# Fitting a nanobody to a Comamonas peptidylprolyl isomerase

This site asks a binder to do two kinds of chemistry at once. Its strands carry leucine, valine and tyrosine side chains that can be shielded from water, but among them lie acidic groups and loop backbones that need polar partners if they are covered. The target is a peptidylprolyl isomerase from Comamonas, possibly a single domain of it, and the binder is a nanobody (VHH). All structures and binding effects described here are computed, not measured.

Target sequence: MDINEHCVVALTWVLQDTLGEELDVLHEPAEFLVGGDDLLARIEQALQGHGPGAELALHLEPEEAFGDYDEKLLFLEPRAAFAPGIEEGMLIEAASLPADLATRLPAEHLYTVAQIYPEHVVLDGNHPLAGMALRIRLKVHAVRAASAEETERRSAGTGFFKLQD

Starting nanobody: EVQLVESGGGLVQAGGSLRLSCAASGFTIRRAIMTWYRQAPGKEREWVAAINGRGDTLYADSVKGRFTISRDNSKNTVYLQMNSLKPEDTAVYYCNVLIREAFRRYRDYWGQGTQVTVSS

This is the structural model for those sequences.
């Protein structure tokens, strides 16, 4: 069956930055709805007309992926507001920020501790892949028709790109 | 390639003023945290001031009220206005940028520094 809108595709992939660093690897086939909310539009476009066994390699500019980096989501906050145990690279949900910060900073973001300085901390509320051009190699393992339920909810039940820890 | 070039240092009498510039290339300062540090002879490098892409600023207590960090995105340049200078402000001043270079990785880049000497 060739891929069209309203198909479910089983994919594996390797996601890399432009320097070849692996950012995410989907090792086991997972199902994604084409034409719904599961996949980036650029990936759906590239999948059209392909079938099981197809292997695709794509370059994605930021606007085709997770968007431009938004410098307004970088925050300078006093070091004293944070527990001593914070570390660079740590992810903090907005609700888990110190109370004063939680009321001032946008609530729908996951914050990365970007840098810790003696008197302040830099928080980054961008998607971890925002502003990045990406490479993805993906393989189509299976294609089936979407169910009415999957079409109505706009998903096969798997979210888009899961970042590995 | 990321490069930072400081300028505007020099000799000034106590109570005087001086403006430092940091011209950046290889990235846009609009997306970056820009920081000034200083290092006096025989002392550890000391954080002075920082500015983010939103224009938020933070200052070390020792310079608060006397120094002002600012930026000009059209010139890709960060400034440090230093007023009411004291002999203890004598140091080499360094510009620093924090860049997200990869997924969850951030790296500091440093300029070569500019000498500020405040005579008593």
């Amino acid at each position: 069956m060739d891929i069209n809108e309203h198909c479910v595709v089983a994919l594996t992939w390797v996601l890399q930055d432009t320097l070849g660093e692996e950012l995410d690897v989907l090792h086991e086939p997972a199902e994604f709805l084409v034409g719904g909310d599961d996949l980036l539009a650029r990936i759906e476009q590239a999948l059209q007309g392909h079938g099981p066994g197809a292997e695709l390699a794509l370059h994605l500019e930021p606007e085709e992926a997770f968007g431009d980096y938004d410098e307004k989501l970088l925050f300078l906050e006093p070091r004293a507001a944070f527990a001593p145990g914070i570390e660079e690279g740590m992810l903090i949900e907005a609700a888990s920020l110190p109370a004063d910060l939680a009321t001032r900073l946008p609530a729908e973001h996951l914050y990365t501790v970007a840098q810790i300085y003696p008197e302040h901390v830099v928080l980054d509320g961008n998607h971890p892949l925002a502003g990045m051009a990406l490479r993805i190699r993906l393989k189509v393992h299976a294609v089936r028709a979407a169910s009415a339920e999957e079409t109505e909810r706009r998903s096969a039940g798997t979210g888009f790109f899961k970042l590995q820890d | 390639e990321v490069q930072l070039v400081e300028s505007g240092g020099g000799l000034v009498q106590a109570g005087g003023s001086l403006r430092l510039s940091c011209a950046a290339s290889g990235f846009t300062i609009r997306r970056a945290i820009m920081t000034w540090y200083r290092q006096a002879p025989g002392k550890e490098r000391e954080w002075v001031a920082a500015i983010n892409g939103r224009g938020d600023t933070l200052y070390a207590d020792s310079v608060k009220g006397r120094f002002t960090i600012s930026r000009d995105n059209s010139k890709n340049t960060v400034y440090l206005q230093m007023n009411s200078l004291k002999p203890e402000d004598t140091a080499v001043y360094y510009c620093n940028v924090l860049i997200r270079e990869a997924f969850r990785r951030y790296r500091d880049y440093w300029g070569q520094g500019t000498q500020v000497t405040v005579s008593s």

Residues are numbered sequentially along each chain, without an antibody numbering scheme. Each round makes substitutions in the incumbent, the best design so far, and is judged against it.

In the starting model, the binder's CDR1 and CDR2 cover the target from Y69 to L76, while framework residues Y37 and W47 rest against the target's Y117, E119 and H120. CDR3 spans the strands around the target's A114 and D124 and reaches the loop from H127 to A130.

## Round 1: A102E + D108E

These two CDR3 substitutions leave predicted binding about the same. Binder position 102 has no lasting contact as either alanine or glutamate. D108 hydrogen-bonds to the target's Q115 and Y117, whereas the longer E108 keeps the bond to Y117, lies against that residue and lets go of Q115. The exchange appears roughly even, and the starting design remains the incumbent.

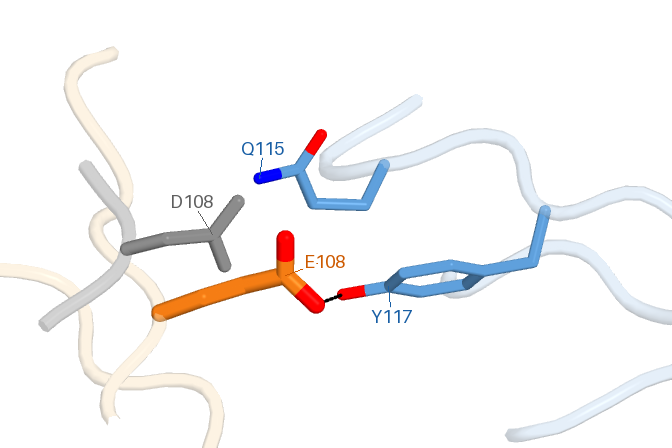
D108E beside target Q115 and Y117, with the old side chain in gray, the new one in orange and target residues in blue. Throughout, dashed lines are the polar contacts of just the one model drawn; the discussion ignores those that don't recur across predictions.

## Round 2: L98I + R100Y

This CDR3 pair brings a predicted loss. In the incumbent, L98 sits against the target's Q115 and V122, and R100 lies on the target's Y69 while hydrogen-bonding to the backbone of H127, P128 and A130. The variant cannot be placed reliably, so its new contacts are unknown. Tyrosine cannot reproduce arginine's fan of hydrogen-bond donors, which is a plausible cause, though isoleucine's different branching may also matter. Neither substitution is kept.

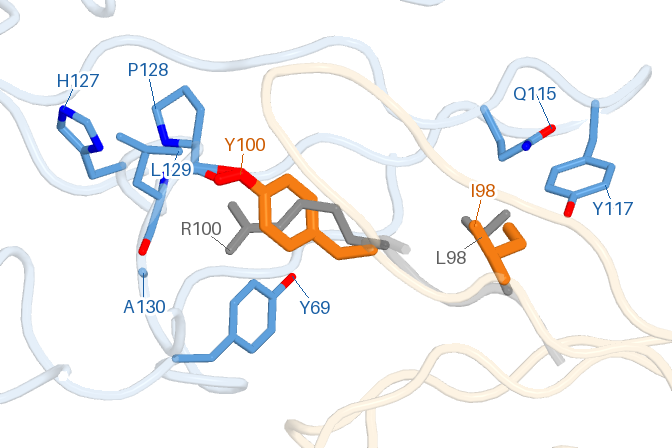
R100Y and L98I with target Y69, Q115, Y117 and the loop from H127 to A130.

## Round 3: I33M + R100Y + R104N + Y106T

Computed binding goes down with this set, which is discarded. Besides the backbone bonds of R100, it disturbs the binder's I33, nestled among target L74, L76 and V122, and removes the salt bridge from R104 to target D165. It also shrinks Y106, which covers the target's T112, A114 and D124 and hydrogen-bonds to D124. No dependable complex emerges, and the loss cannot be assigned to one position.

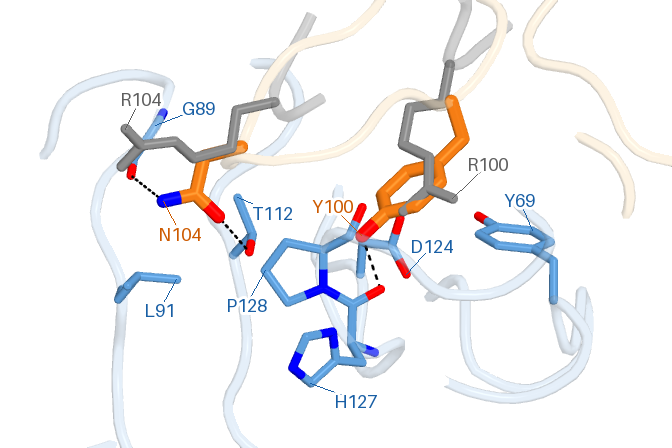
R100Y and R104N near target Y69, T112, D124, H127 and P128.

## Round 4: R54Y + R100T + F103Y + Y106R

The variant is predicted to bind more weakly and is set aside. The incumbent's R54, in CDR2, leans on the target's K72, and F103 touches the target's L23, P128 and L129. With the new binding geometry uncertain, only inference is possible. Threonine is probably too short to reach the backbone that R100 holds, and arginine at 106 could pair with target D124 but lacks the ring that covers its surroundings.

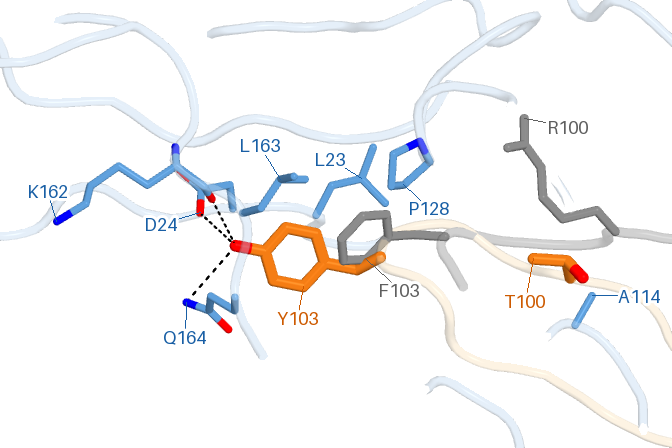
F103Y and R100T with target residues including L23, D24, A114 and P128.

## Round 5: Y106R + D108N

The result is a predicted loss, so the incumbent stands. The binder's R100 is intact here, yet the model still finds no convincing arrangement. Both substitutions make CDR3 more positive, which might seem to suit an acidic target. However, they remove the tyrosine over the target's T112, A114 and D124 and the carboxylate that accepts hydrogen bonds from its Q115 and Y117. General charge complementarity does not seem to replace this local fit.

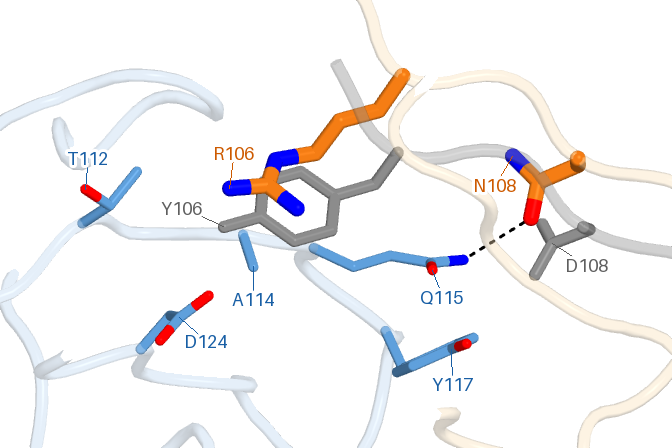
Y106R and D108N facing target T112, A114, Q115, Y117 and D124.

## Round 6: A102E

On its own, this substitution leaves computed binding essentially level and is not adopted. Where alanine has no stable partner, the binder's E102 comes close to the like charges of target D17 and E21. Elsewhere, binder L58 loses touch with target H120, and D108 loses its bond to target Q115. The lack of a clear penalty suggests that this glutamate stays exposed enough for water to screen its charge.

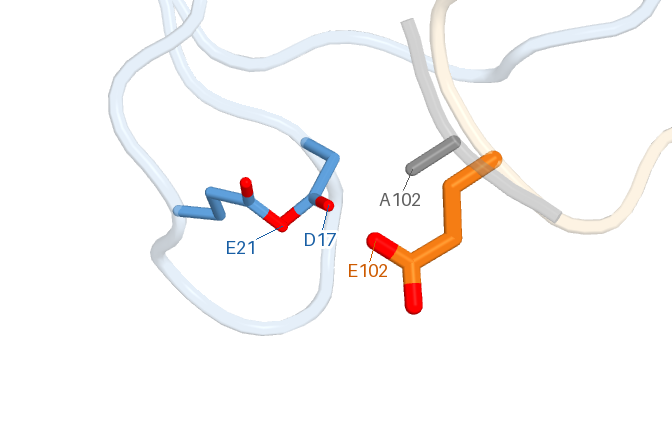
A102E near target D17 and E21.

## Round 7: R31K + N52K + L98Y + F103Y

Predicted binding falls, and none of these substitutions carries forward. In the incumbent, R31 rests on the target's Y69 and hydrogen-bonds to its backbone, while N52 bonds to the backbone of target L74 and touches L76. Lysine may match neither the flat tip of arginine nor the short reach of asparagine, and tyrosine at binder position 98 may crowd the target's Q115 and V122. Without a trustworthy model of the complex, these remain possibilities, as does an effect of the added hydroxyl at 103.

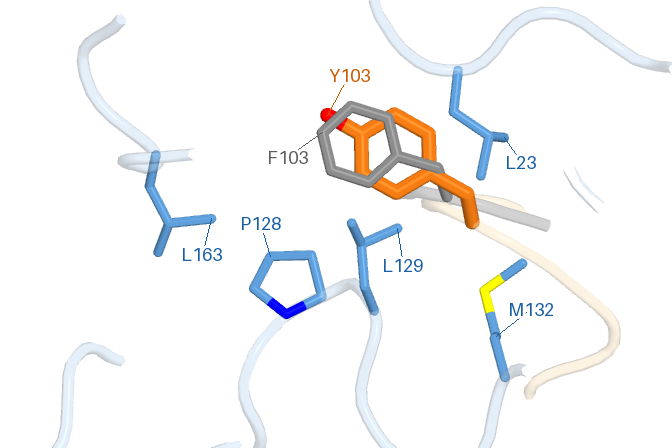
F103Y among target L23, P128, L129, M132 and L163.

## Round 8: R31F + I33Y + G53Y + R54Y

Placing these aromatics in CDR1 and CDR2 gives a predicted loss, and the incumbent is unchanged. The variant settles into no well-defined position. Crowding is a reasonable guess, since the binder's I33 already fits against target L74, L76 and V122, and G53 grazes target E71 without any side chain. The set also strips away the side-chain hydrogen-bond donors of R31 and replaces the R54 that meets target K72.

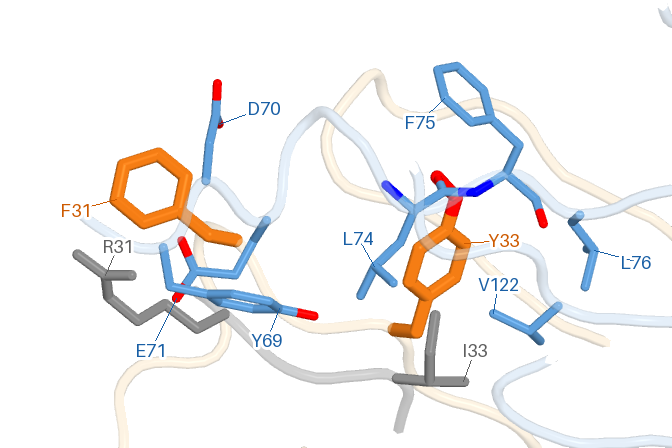
I33Y and R31F against target Y69 to E71, L74 to L76 and V122.

## Round 9: R100W + F103I

This design is predicted to bind more weakly and is dropped. Its placement is too uncertain to yield contacts. Tryptophan could in principle lie on the target's Y69, but it has neither arginine's charge nor its ability to bond along the target loop, and isoleucine offers less surface than F103. Tyrosine, threonine and tryptophan at binder position 100 all accompany losses, which points to a need for arginine, although each comes with other substitutions.

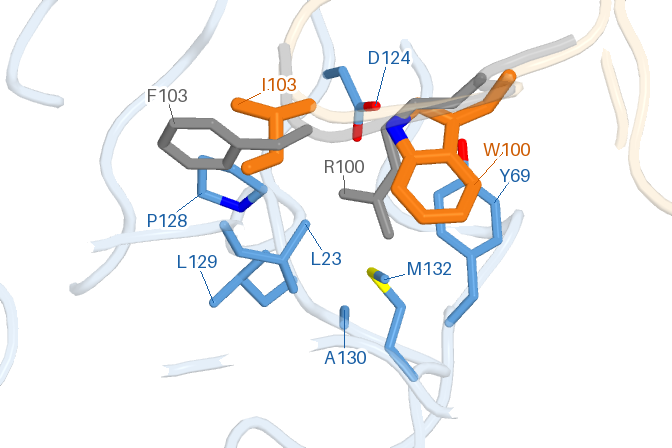
R100W and F103I with target L23, Y69, D124, P128 to A130 and M132.

## Round 10: F103M

There is no clear change in predicted binding, so phenylalanine stays. The binder's M103 keeps the contacts with target P128 and L129 but gives up L23. Meanwhile, binder R104 settles against target T112, and D108 takes over from Y37 in packing against target Y117. A flexible hydrophobic side chain apparently serves about as well as a ring at position 103.

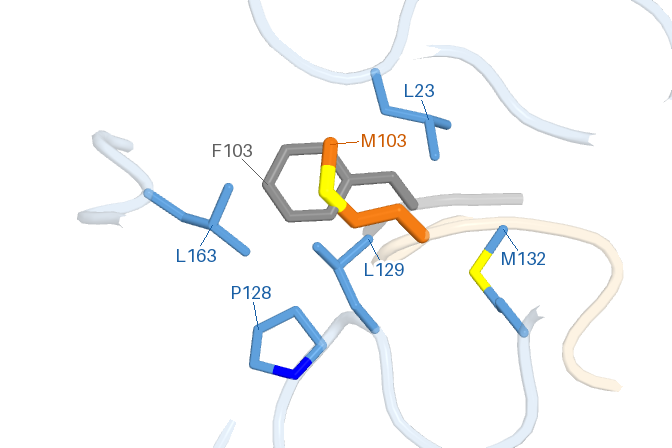
F103M with target L23, P128, L129, M132 and L163.

## Round 11: T28A + A102E + R104G + D108E

Computed binding goes up, and this design becomes the incumbent. The binder's R104 gives up its salt bridge to target D165, and G104 instead makes a backbone-to-backbone hydrogen bond with target P128. Binder E102 now lies against target M132, though still near the like charge of D17. Neither E108 nor either residue at position 28 holds a persistent contact.

Elsewhere, salt bridges appear from binder R31 to target E71 and from binder R100 to target D124, while binder Y37 leaves target Y117 and F103 leaves target P128. Glycine may let CDR3 adopt a backbone shape that seats it better. The two glutamates made no difference in round 1, which directs attention to R104G or T28A, but no variant isolates either.

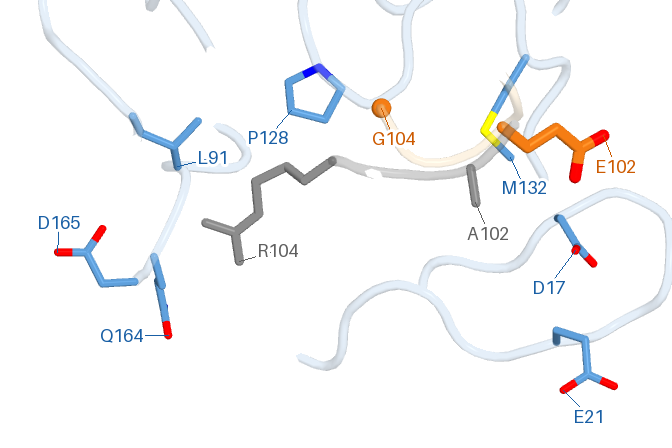
R104G and A102E near target D17, E21, P128, M132 and D165.

## Round 12: I29V + A32G

Trimming these CDR1 side chains yields a predicted gain, and both substitutions carry forward. Binder position 29 has no regular target partner before or after, and G32 only brushes the target's L74, where A32 had no stable contact. So light a touch hardly explains the result. The smaller residues may change how CDR1 sits around the binder's I33.

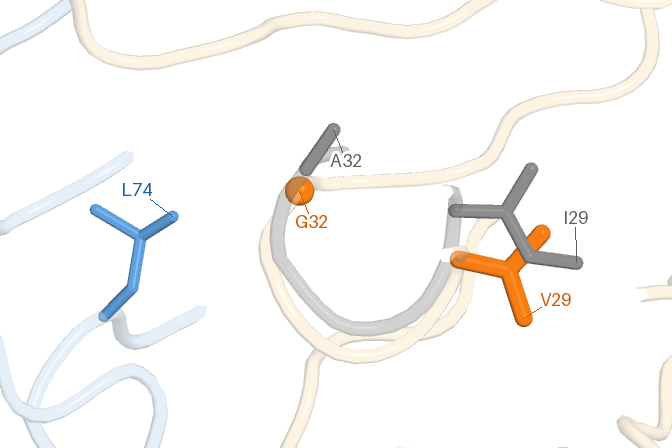
A32G and I29V with target L74.

## Round 13: E101D

The variant is predicted to bind more tightly and takes over as the incumbent. Neither glutamate nor aspartate at this CDR3 position keeps a contact with the target, but the binder's nearby F103 gains one with target L19. Because the substitution stands alone, the gain belongs to it. The mechanism is probably indirect, with the shorter acid favoring a loop shape that presents F103 to the leucine.

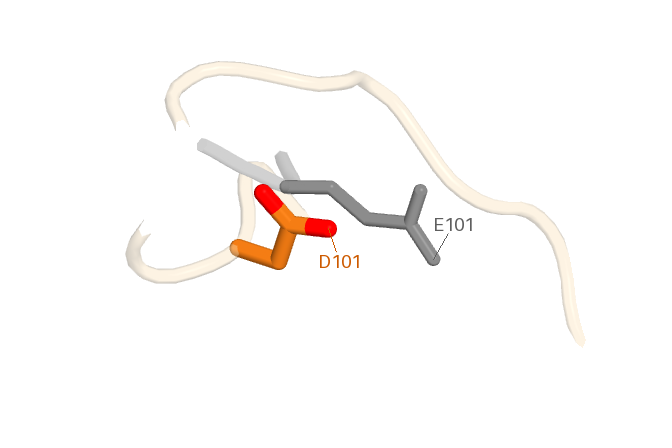
E101D, with no target residue close enough to be drawn.

## Round 14: R30T

Computed binding holds roughly steady, and the incumbent keeps its arginine. The binder's R30 lies against target E71 and forms a salt bridge with it, whereas T30 only skims that residue. The bridge seems to be worth little, perhaps because binder R31 can pair with the same glutamate.

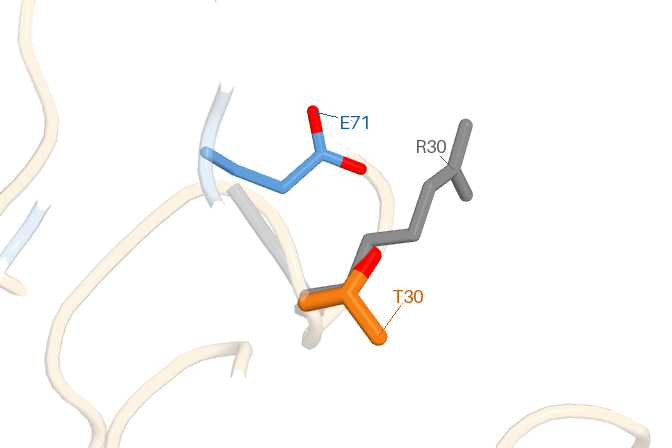
R30T beside target E71.

## Round 15: T57I + F103Y

Predicted binding is about unchanged, and the pair is not retained. In CDR2, T57 has a glancing contact with target L76 that I57 does not sustain. The binder's Y103 lies on target D17 and L19 just as F103 does. The hydroxyl appears tolerated in this setting, a reason for caution in blaming F103Y for the losses in rounds 4 and 7.

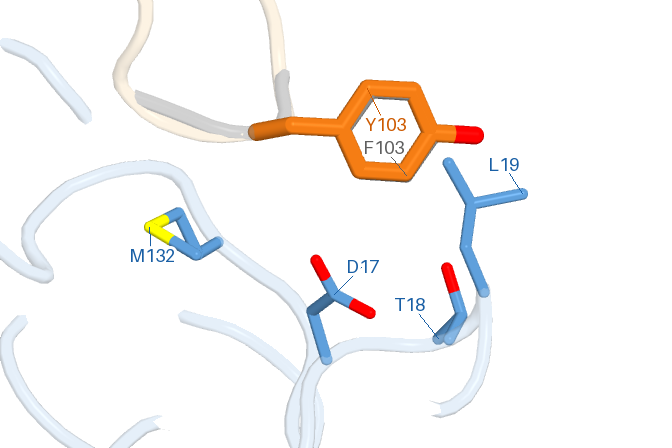
F103Y with target D17, T18, L19 and M132.

## The final design

The best design is the one from round 13, carrying T28A + I29V + A32G + E101D + A102E + R104G + D108E. It is predicted to bind far more tightly than the start, and its interface is modelled with confidence. In this model, the binder's E108 again hydrogen-bonds to and lies against the target's Y117.

Final nanobody: EVQLVESGGGLVQAGGSLRLSCAASGFAVRRGIMTWYRQAPGKEREWVAAINGRGDTLYADSVKGRFTISRDNSKNTVYLQMNSLKPEDTAVYYCNVLIRDEFGRYREYWGQGTQVTVSS

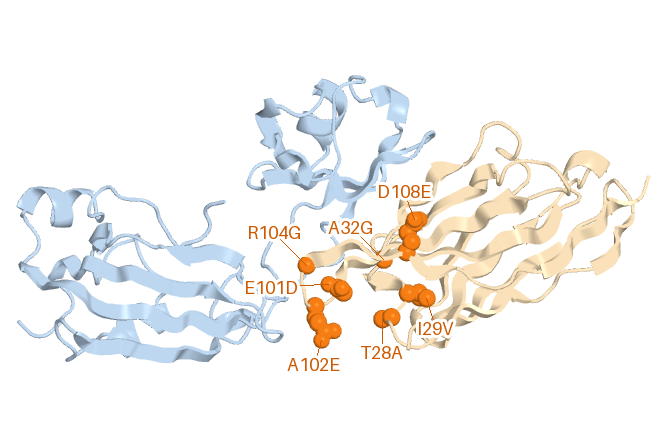
The whole final complex, with the target in pale blue, the binder in pale orange and side chains that differ from the start as orange spheres.

## What this target wants

The predictions favor arginine at binder position 100, where it lies on target Y69, pairs with D124 and bonds to the backbone of H127, P128 and A130. They also favor keeping tyrosine at 106, over target A114 and D124. Compact hydrophobic side chains at binder positions 33, 58 and 98 cover the target's L74, L76 and V122, with N52 bonding to the L74 backbone and W47 resting on target E119 and H120. The evidence for these positions comes from modelled contacts and combined substitutions, so their individual weights are unknown.

The edges look more permissive. Binder position 103 accepts phenylalanine, methionine or tyrosine in the backgrounds tried, and 108 accepts either acid near target Y117. The binder's R30 and R31 both pair with target E71, but R30 appears dispensable while R31 is present.

The predicted gains come with smaller residues beside the main contacts: aspartate at binder position 101 and, within combinations, valine at 29 and glycine at 32 and 104. The predictions argue against loading CDR1 and CDR2 with aromatics, trading R100 for an uncharged side chain, or giving up Y106 and the acid at 108 for more positive charge.